Engineer: The target is the cell filamentation protein from Actinomycetota.

Target sequence: MTANPFQEPEGATPLSPEYVKGLMPTWVATRADLNAVEQENIARAIAWASANRGLSSLPSLMAERSIKMLHARMFADVWKWAGRYRQHDTNMGTNWPYISGQVRDLLEDVLVQVSDIENLPWSADELAVRFHHRLVVIHPFPNGNGRHSRLAADLLVQALGMPAFAWGSENLNRPGEARRAYLDALRTADNSYDYRPLTEFARS

Starting nanobody sequence: EVQLVESGGGLVQPGRSLTLSCAASGFTFSDAEMGWYRQAPGKQRELVAAIGTRGAYYADSVKGRFTISRDNAKNSIYLQMNSLRPEDTALYYCAASLDNDDFAYWGQGTQVTVSS

Predicted starting complex, target first:
């Protein structure tokens, strides 16, 4: 096992040693330290996103640069690779050279879906939850994909006129009932293309 | 100005080997994602292999036969093509992604023809 001092929770993708070297704050020594600095950075990113006119319109939000910039804002104080797609394959996600193309395809699909929303059997909530799930499946970044995709979906559903999701009202990076319910809902979407459990979870 | 210049193509018999080279200039090579694409007559351009800063990707059709490598000191990538087959006949392009996004920069291509 290589030198990664920050063990990830079960079900997360471990960082390779090269990505661990991208840690910027030199005082961070434990997983608790890391979680704290990431949570502070993410809180600032949420505030920034709420105030940023470039993320308030649907076409601007559904731009590849906005997807990458969101991840950068969430993690740039912590990780040198914030906002950059992974350049390696892991045990999940698409093969790394296809990330950019698949993200662009997803963003175009959302724009088409929104333009045709009255002909879809989906609520705005489900449309945004489907978007979240596709981002999770692509898995574009070395880490932070769960938190990134949930924030991106929150911004999307707000652009559609709905309040942001609560995602079970708990920190999903920690073991517990909420994380288990979330992962089960993701598996149901994976296996059955049934997004109702995930949509209900997102509003809980 | 970004330039990608391929070389090493040619006519070869099935089962033989070729090495393609691509010399790059006009950007920070060591940070770039580099790739080889090919386009056979009547087909869409497809990714053959790519190399980032940490590792490589191969299409299933070439895995085990082709090897991509990079030499940052020479600003070059290579594609070693072994056990060539007629279906490998294509125009081969060197490509670069400079901003961790699509492969937006391309060479003119070098022809590989595998003929029995």
């Amino acid at each position: 096992m290589t030198a990664n001092p920050f063990q990830e929770p079960e079900g997360a993708t471990p960082l390779s040693p090269e990505y661990v070297k991208g840690l910027m704050p030199t005082w961070v020594a434990t997983r608790a330290d890391l979680n704290a600095v990431e949570q502070e950075n993410i809180a600032r990113a949420i505030a920034w996103a709420s105030a940023n006119r470039g993320l308030s319109s649907l076409p601007s939000l559904m731009a590849e640069r906005s997807i990458k910039m969101l991840h950068a804002r969430m993690f740039a104080d912590v990780w040198k690779w914030a906002g950059r797609y992974r350049q390696h394959d892991t045990n999940m996600g698409t093969n790394w050279p296809y990330i950019s193309g698949q993200v662009r395809d997803l963003l175009e699909d959302v724009l088409v879906q929104v333009s045709d929303i009255e002909n879809l059997p989906w609520s705005a909530d489900e449309l945004a939850v489907r978007f979240h799930h596709r981002l999770v499946v692509i898995h574009p970044f070395p880490n932070g994909n769960g938190r990134h995709s949930r924030l991106a979906a929150d911004l999307l559903v707000q652009a559609l006129g709905m309040p942001a999701f609560a995602w079970g009202s708990e920190n999903l990076n920690r073991p517990g009932e909420a994380r288990r319910a979330y992962l089960d809902a993701l598996r149901t979407a994976d296996n059955s293309y049934d997004y109702r459990p995930l949509t209900e979870f997102a509003r809980s | 100005e970004v330039q990608l210049v391929e070389s090493g193509g040619g006519l070869v018999q099935p089962g033989r080997s070729l090495t393609l080279s691509c010399a790059a200039s006009g950007f920070t090579f060591s940070d770039a994602e580099m790739g080889w694409y090919r386009q056979a007559p009547g087909k869409q351009r497809e990714l053959v292999a790519a190399i980032g800063t940490r590792g490589a990707y191969y299409a299933d059709s070439v895995k085990g036969r082709f090897t991509i490598s990079r030499d940052n000191a020479k600003n070059s990538i290579y594609l070693q093509m072994n056990s060539l087959r007629p279906e490998d006949t294509a125009l081969y392009y060197c490509a670069a992604s400079l901003d961790n996004d699509d492969f937006a920069y391309w060479g003119q291509g070098t022809q590989v023809t595998v003929s029995s």

Analyst: All structures and binding effects here are computed rather than measured, and would need experiments to confirm them.

Engineer: Numbering each chain sequentially, what consequence does the binder mutation G52A have for binding?

Analyst: Predicted binding becomes much weaker. G52, in CDR2, only grazes the target's Q87 and W96, and with alanine no reliable binding pose emerges. Glycine may be needed because space is tight or because the loop requires its backbone freedom. The starting design remains the running best.

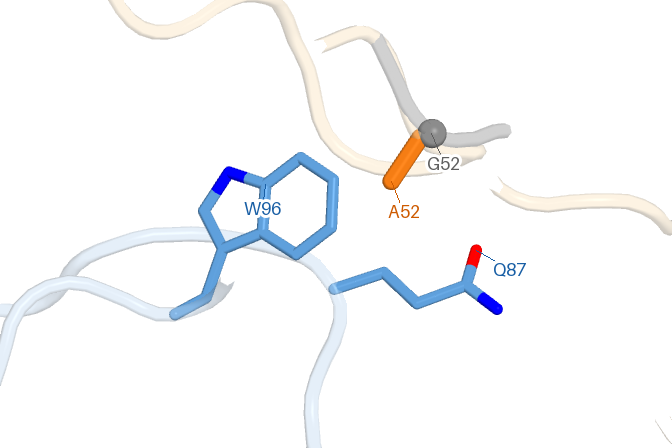
G52A laid onto the earlier pose near target Q87 and W96, with the old side chain gray, the new one orange and target residues blue. Dashes in these pictures mark polar contacts in a single prediction; some don't hold up in repeat predictions, and the text doesn't count them.

Engineer: True or false: N100D makes the nanobody a weaker binder.

Analyst: True, it is predicted to be far weaker. N100, in CDR3, hydrogen-bonds to target K68 through both backbone and side chain. It also rests against target R84 and Y85 and bonds to the Y85 backbone. The aspartate mutant cannot be placed with confidence. A negative charge might seem suited to lysine and arginine, but aspartate lacks the amide's hydrogen-bond donor, which may matter more.

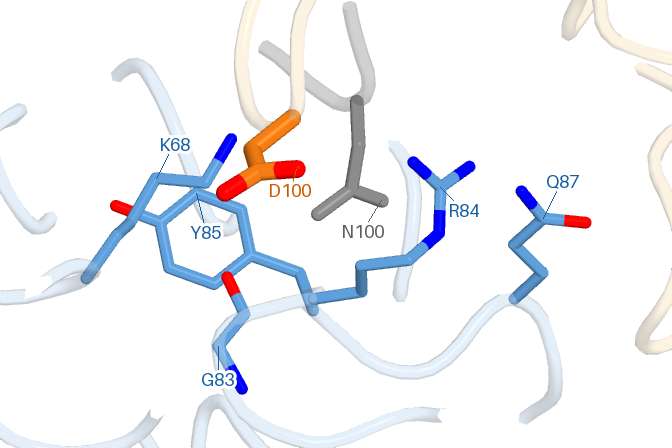
N100D laid onto the earlier pose, with target K68, R84 and Y85.

Engineer: What happens to binding in the E33Q mutant?

Analyst: It is predicted to rise sharply. In CDR1, E33 lies against target Q87 and W96 and hydrogen-bonds to Q87. Glutamine keeps the packing without that bond, and binder T53 loses its side-chain bond to Q87 too. The contacts therefore don't explain the gain, though a neutral amide may be less costly to bury beside tryptophan than a carboxylate. E33Q becomes the running best.

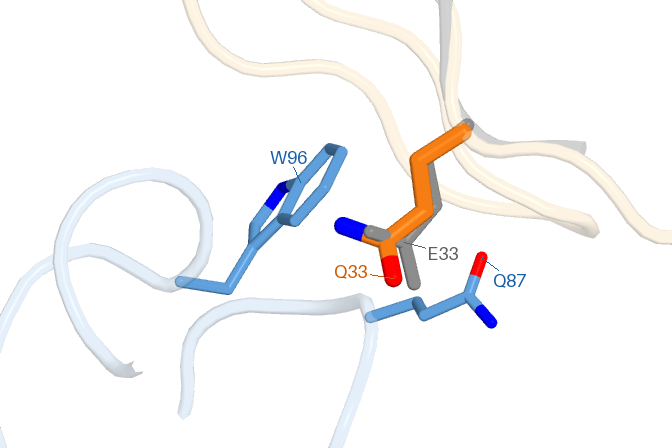
E33Q beside target Q87 and W96.

Engineer: Does the R54G mutant show enhanced affinity over the running best?

Analyst: Yes, predicted affinity is enhanced. R54, in CDR2, makes a salt bridge with target E18, whereas glycine only brushes target E18, Q87 and H88. Meanwhile, binder T53 gains packing against target Q87, and binder D102 against target S100. Removing the long side chain may let the binder settle closer, outweighing the salt bridge. The running best is now E33Q+R54G.

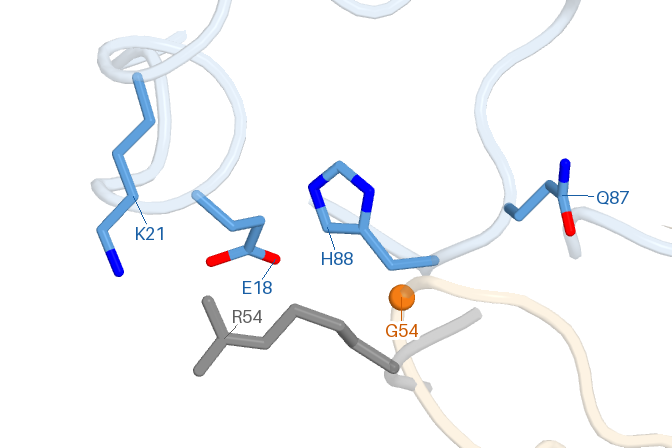
R54G near target E18, Q87 and H88.

Engineer: If we make N100D on this background, do we lose affinity?

Analyst: Yes, computed affinity falls steeply. Aspartate keeps the packing against target R84 and Y85 and the bond to the Y85 backbone, but no longer hydrogen-bonds to target K68. The packing just gained by binder T53 and D102 also goes. Matching asparagine's shape is apparently not enough, and N100 stays.

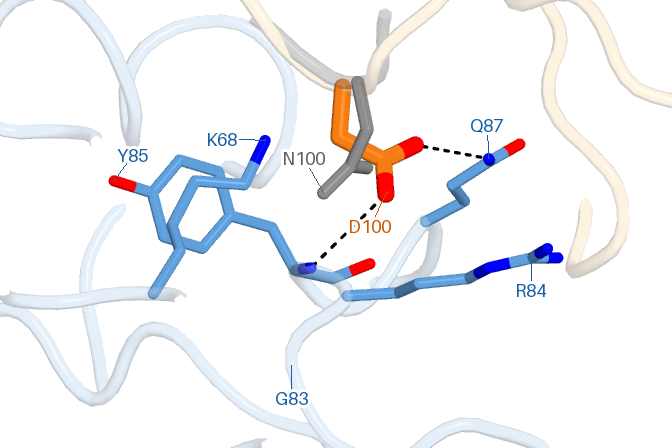
N100D among target K68, R84 and Y85.

Engineer: What consequence does D102Y have for binding?

Analyst: Essentially none is predicted. D102, in CDR3, forms a salt bridge with target R104 and hydrogen-bonds to target S100 and G101. Tyrosine keeps the bond from its backbone to S100, and both lies against and hydrogen-bonds to R104. That may offset losing the salt bridge, the G101 bond and the S100 packing. The running best keeps D102.

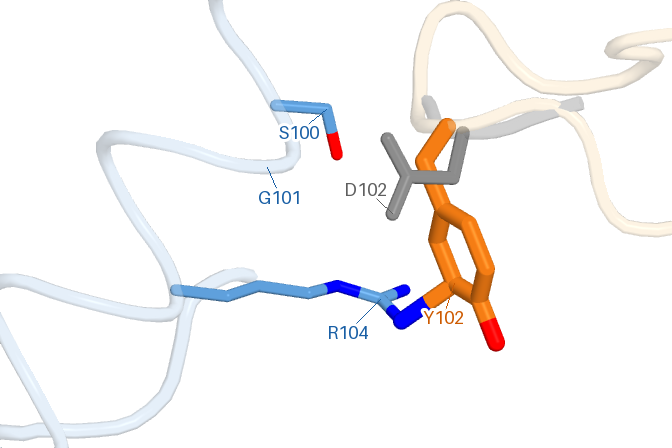
D102Y with target S100, G101 and R104.

Engineer: True or false: A56L weakens binding.

Analyst: False; modelled binding barely shifts. A56, in CDR2, makes only glancing contact with target W96. The leucine mutant adds a hydrogen bond to W96, but through its backbone, while binder D102 loses its packing against target S100. The larger hydrophobic side chain seems to find nothing to fill, and it is not carried forward.

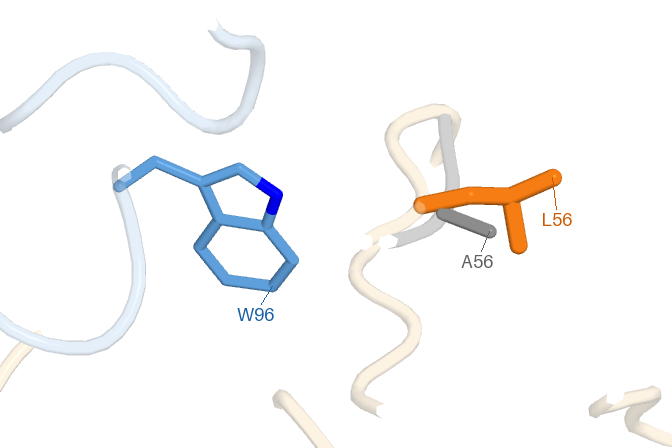
A56L next to target W96.

Engineer: What happens to binding in the T53Y mutant?

Analyst: It is expected to stay put. T53, in CDR2, sits against target Q87 and bonds to it through the binder backbone. Tyrosine preserves this and reaches target E18 and Y19, hydrogen-bonding to the E18 backbone. However, binder D102 loses its bond and packing with target S100, so gains in one loop may cancel against losses in another. T53 stays.

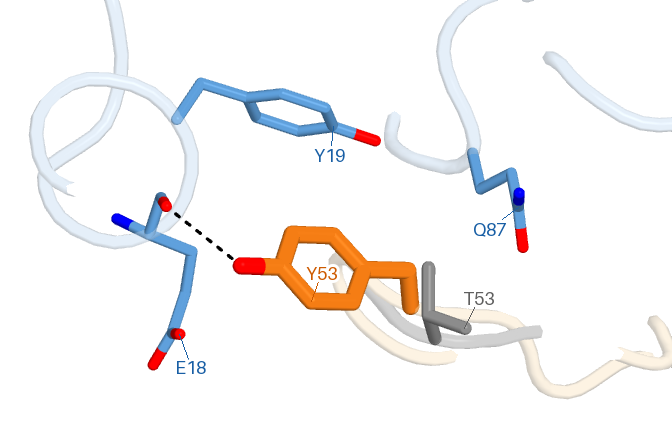
T53Y with target E18, Y19 and Q87.

Engineer: Does the D31E mutant show enhanced affinity over the running best?

Analyst: No, predicted affinity is comparable. D31, in CDR1, scarcely reaches target R84, and glutamate makes no lasting contact with the target. Lengthening an acid at the rim appears to matter little, and the running best is unchanged.

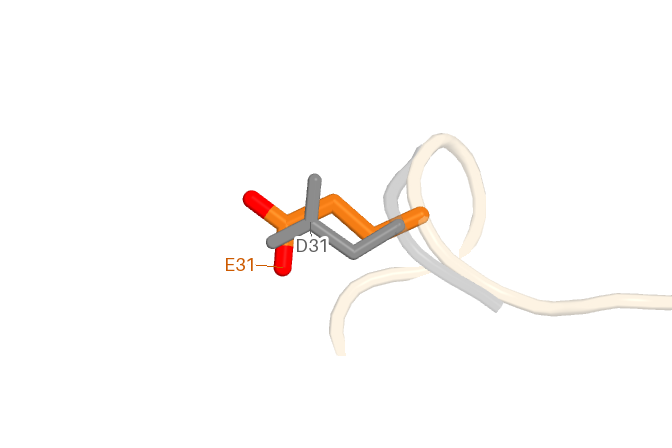
D31E, with no target residue close enough to be drawn.

Engineer: If we make A50F, do we lose affinity?

Analyst: Yes, predicted affinity drops a long way. The methyl group of A50, in CDR2, nestles against target W96 and P97. With phenylalanine, no dependable pose is found. The patch is hydrophobic, but there is probably no room for an aromatic ring, so alanine stays.

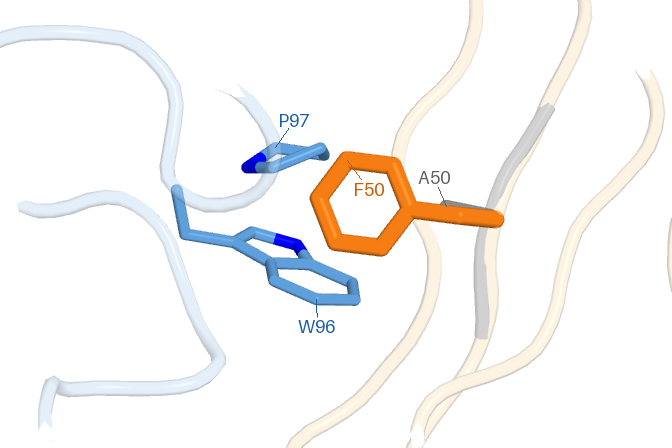
A50F laid onto the earlier pose, with target W96 and P97.

Engineer: What consequence does Y57L have for binding?

Analyst: Computed binding becomes much weaker. Y57, in CDR2, spreads across target N95, W96, P97 and Y98. Leucine still meets N95, W96 and P97 but misses Y98. A broad, flat ring probably covers this start of a helix better than a shorter, branched chain. Y57 is retained.

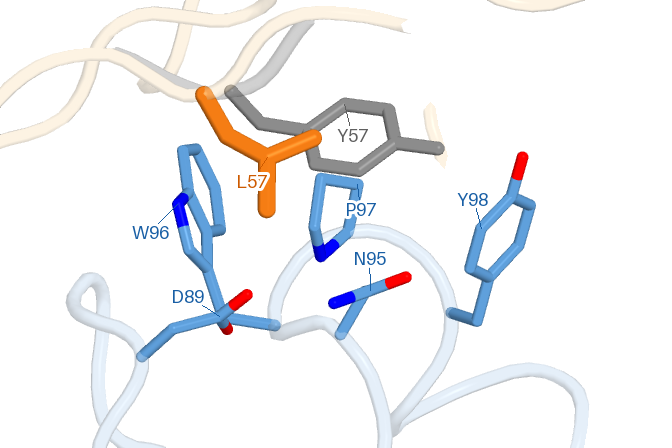
Y57L against target N95, W96, P97 and Y98.

Engineer: True or false: N100S makes the nanobody a weaker binder.

Analyst: True, and the predicted loss is large. Serine still touches target Y85 and bonds to its backbone, but gives up the hydrogen bonds to target K68 and the packing against target R84. Although neutral and polar, it seems too short to bridge the target's helix and loop as asparagine does. It is not kept.

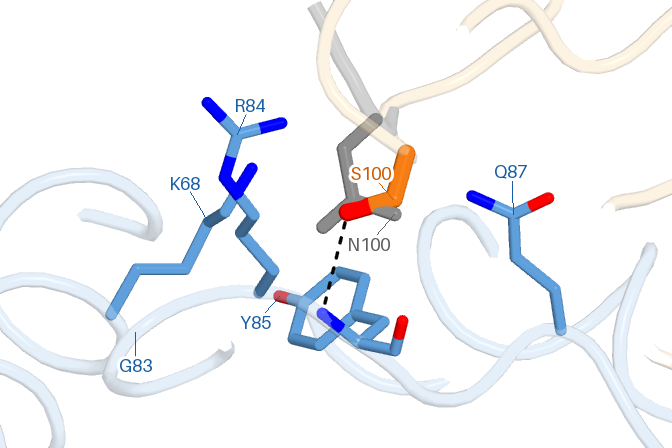
N100S among target K68, R84 and Y85.

Engineer: What happens to binding in the N100P mutant?

Analyst: It is predicted to go down sharply, and the complex has no trustworthy pose. Proline has neither a backbone NH nor a polar side chain, and it restricts the loop's shape. Any of these could disrupt the bonds asparagine makes with target K68 and Y85. N100 stays.

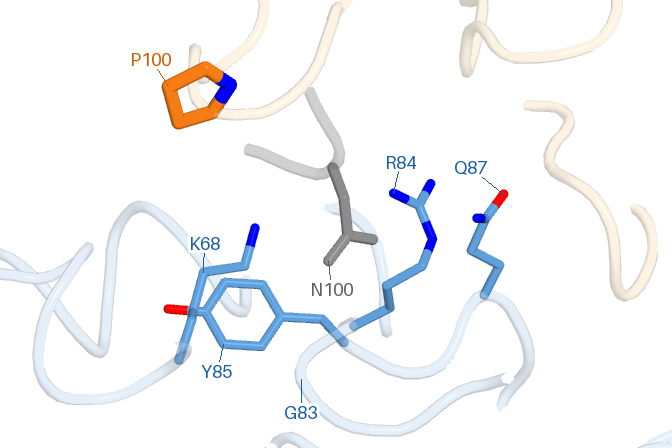
N100P laid onto the earlier pose, with target K68, R84 and Y85.

Engineer: Does the A56V mutant show enhanced affinity over the running best?

Analyst: No, modelled affinity is comparable. Valine, like alanine, only skims target W96. Binder G55 gains a backbone-to-backbone hydrogen bond with target Q87, while binder T53 stops packing against that residue. Together with leucine, this suggests that position 56 tolerates extra bulk without benefiting from it. A56 stays.

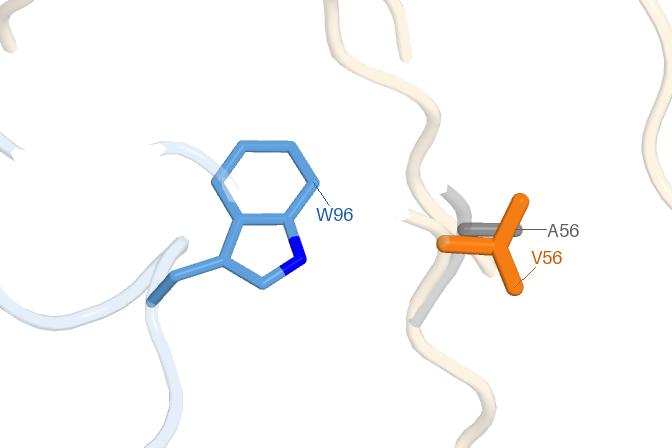
A56V next to target W96.

Engineer: If we make A50L, do we lose affinity?

Analyst: Yes, computed affinity falls heavily, and the binder cannot be reliably positioned. Leucine is smaller and more flexible than phenylalanine, yet it fares similarly. That supports the inference that alanine already fills the space against target W96 and P97. The mutation is dropped.

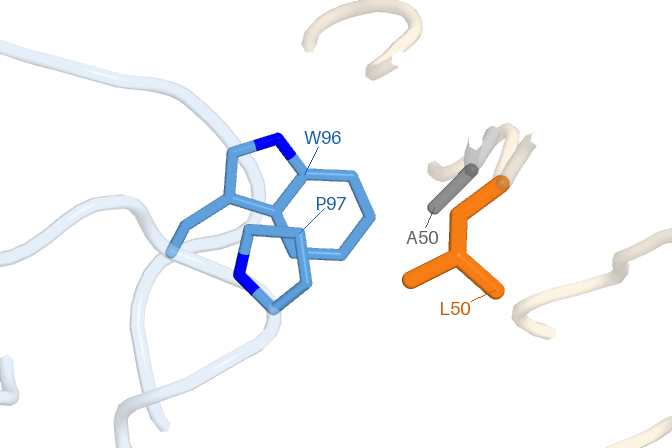
A50L laid onto the earlier pose, with target W96 and P97.

Engineer: What consequence does Y57R have for binding?

Analyst: Predicted binding becomes far weaker. The binder adopts a different pose, with arginine bonding to the backbone of target T90 and N91 instead of covering target N95 through Y98. Neither leucine nor arginine replaces tyrosine, which suggests the aromatic ring helps seat the binder. The running best remains E33Q+R54G.

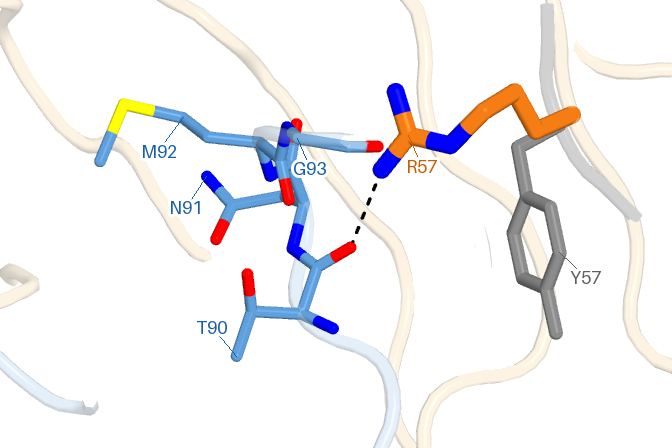
Y57R near target T90 and N91, with the old binder laid onto the new pose.

Engineer: True or false: D101R weakens binding.

Analyst: False, predicted binding becomes stronger. D101, in CDR3, has only faint contact with target E64, K68 and S100. Arginine extends along E64 and K68 and forms a salt bridge with E64. There are costs: it approaches the positive target R104, binder D99 and N100 lose their backbone bonds to K68, and binder T53 loses its packing against target Q87. The new charge pairing and packing apparently outweigh these, and D101R joins the running best.

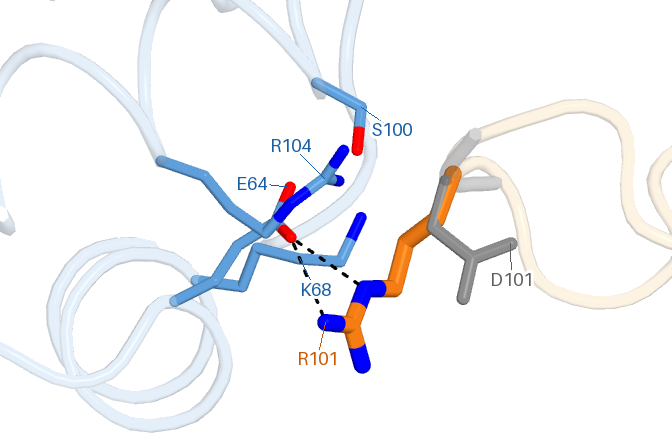
D101R with target E64, K68, S100 and R104.

Engineer: What happens to binding in the N100W mutant?

Analyst: It is expected to fall greatly. In the running best, N100 still hydrogen-bonds to target K68 and the Y85 backbone while resting against target R84 and Y85. Tryptophan yields no credible pose, probably because its bulky ring cannot reproduce the small amide's bonding geometry. It is not kept.

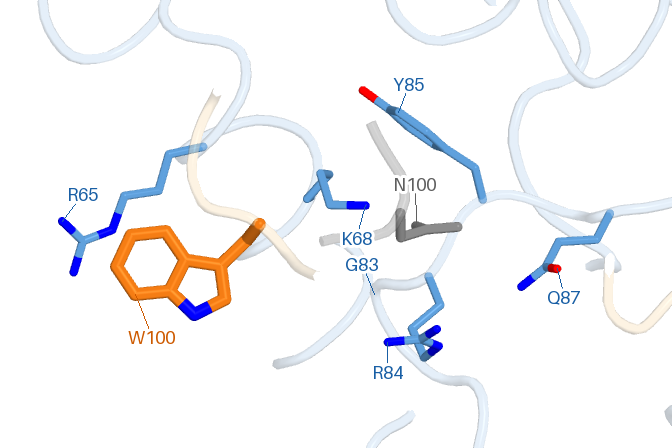
N100W laid onto the earlier pose, with target K68, R84 and Y85.

Engineer: Which design ranks best overall?

Analyst: E33Q+R54G+D101R, which is predicted to bind far better than the start and has a confidently modelled interface.

Its sequence is: EVQLVESGGGLVQPGRSLTLSCAASGFTFSDAQMGWYRQAPGKQRELVAAIGTGGAYYADSVKGRFTISRDNAKNSIYLQMNSLRPEDTALYYCAASLDNRDFAYWGQGTQVTVSS

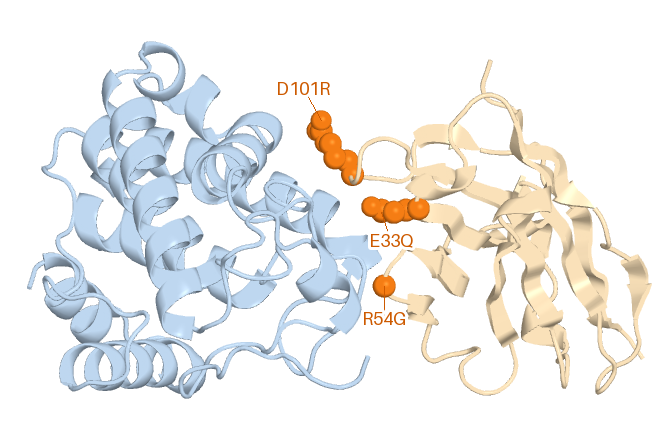
The whole final complex, with the target pale blue, the binder pale orange and the side chains that differ from the start as orange spheres.

Engineer: What does this target want from a binder?

Analyst: The predictions favor a close fit around the target's W96, P97 and Y98. The binder supplies a small side chain at 50, an aromatic tyrosine at 57 and the framework residue L47, which was not varied. Beside target Q87 and W96, they favor neutral glutamine over glutamate at binder position 33. They also favor glycine at 52 and 54, in a CDR2 whose backbone bonds to target Q87 at positions 53 and 54.

In CDR3, the predictions favor asparagine at 100 to link target K68 and Y85, and arginine at 101 to pair with target E64. Binder position 102 can engage target R104 with either aspartate or tyrosine. The larger side chains tried at binder positions 31, 53 and 56 bring no clear predicted benefit. The changes to avoid in the binder are added bulk at 50 or 52, loss of the ring at 57, and replacement of the asparagine at 100.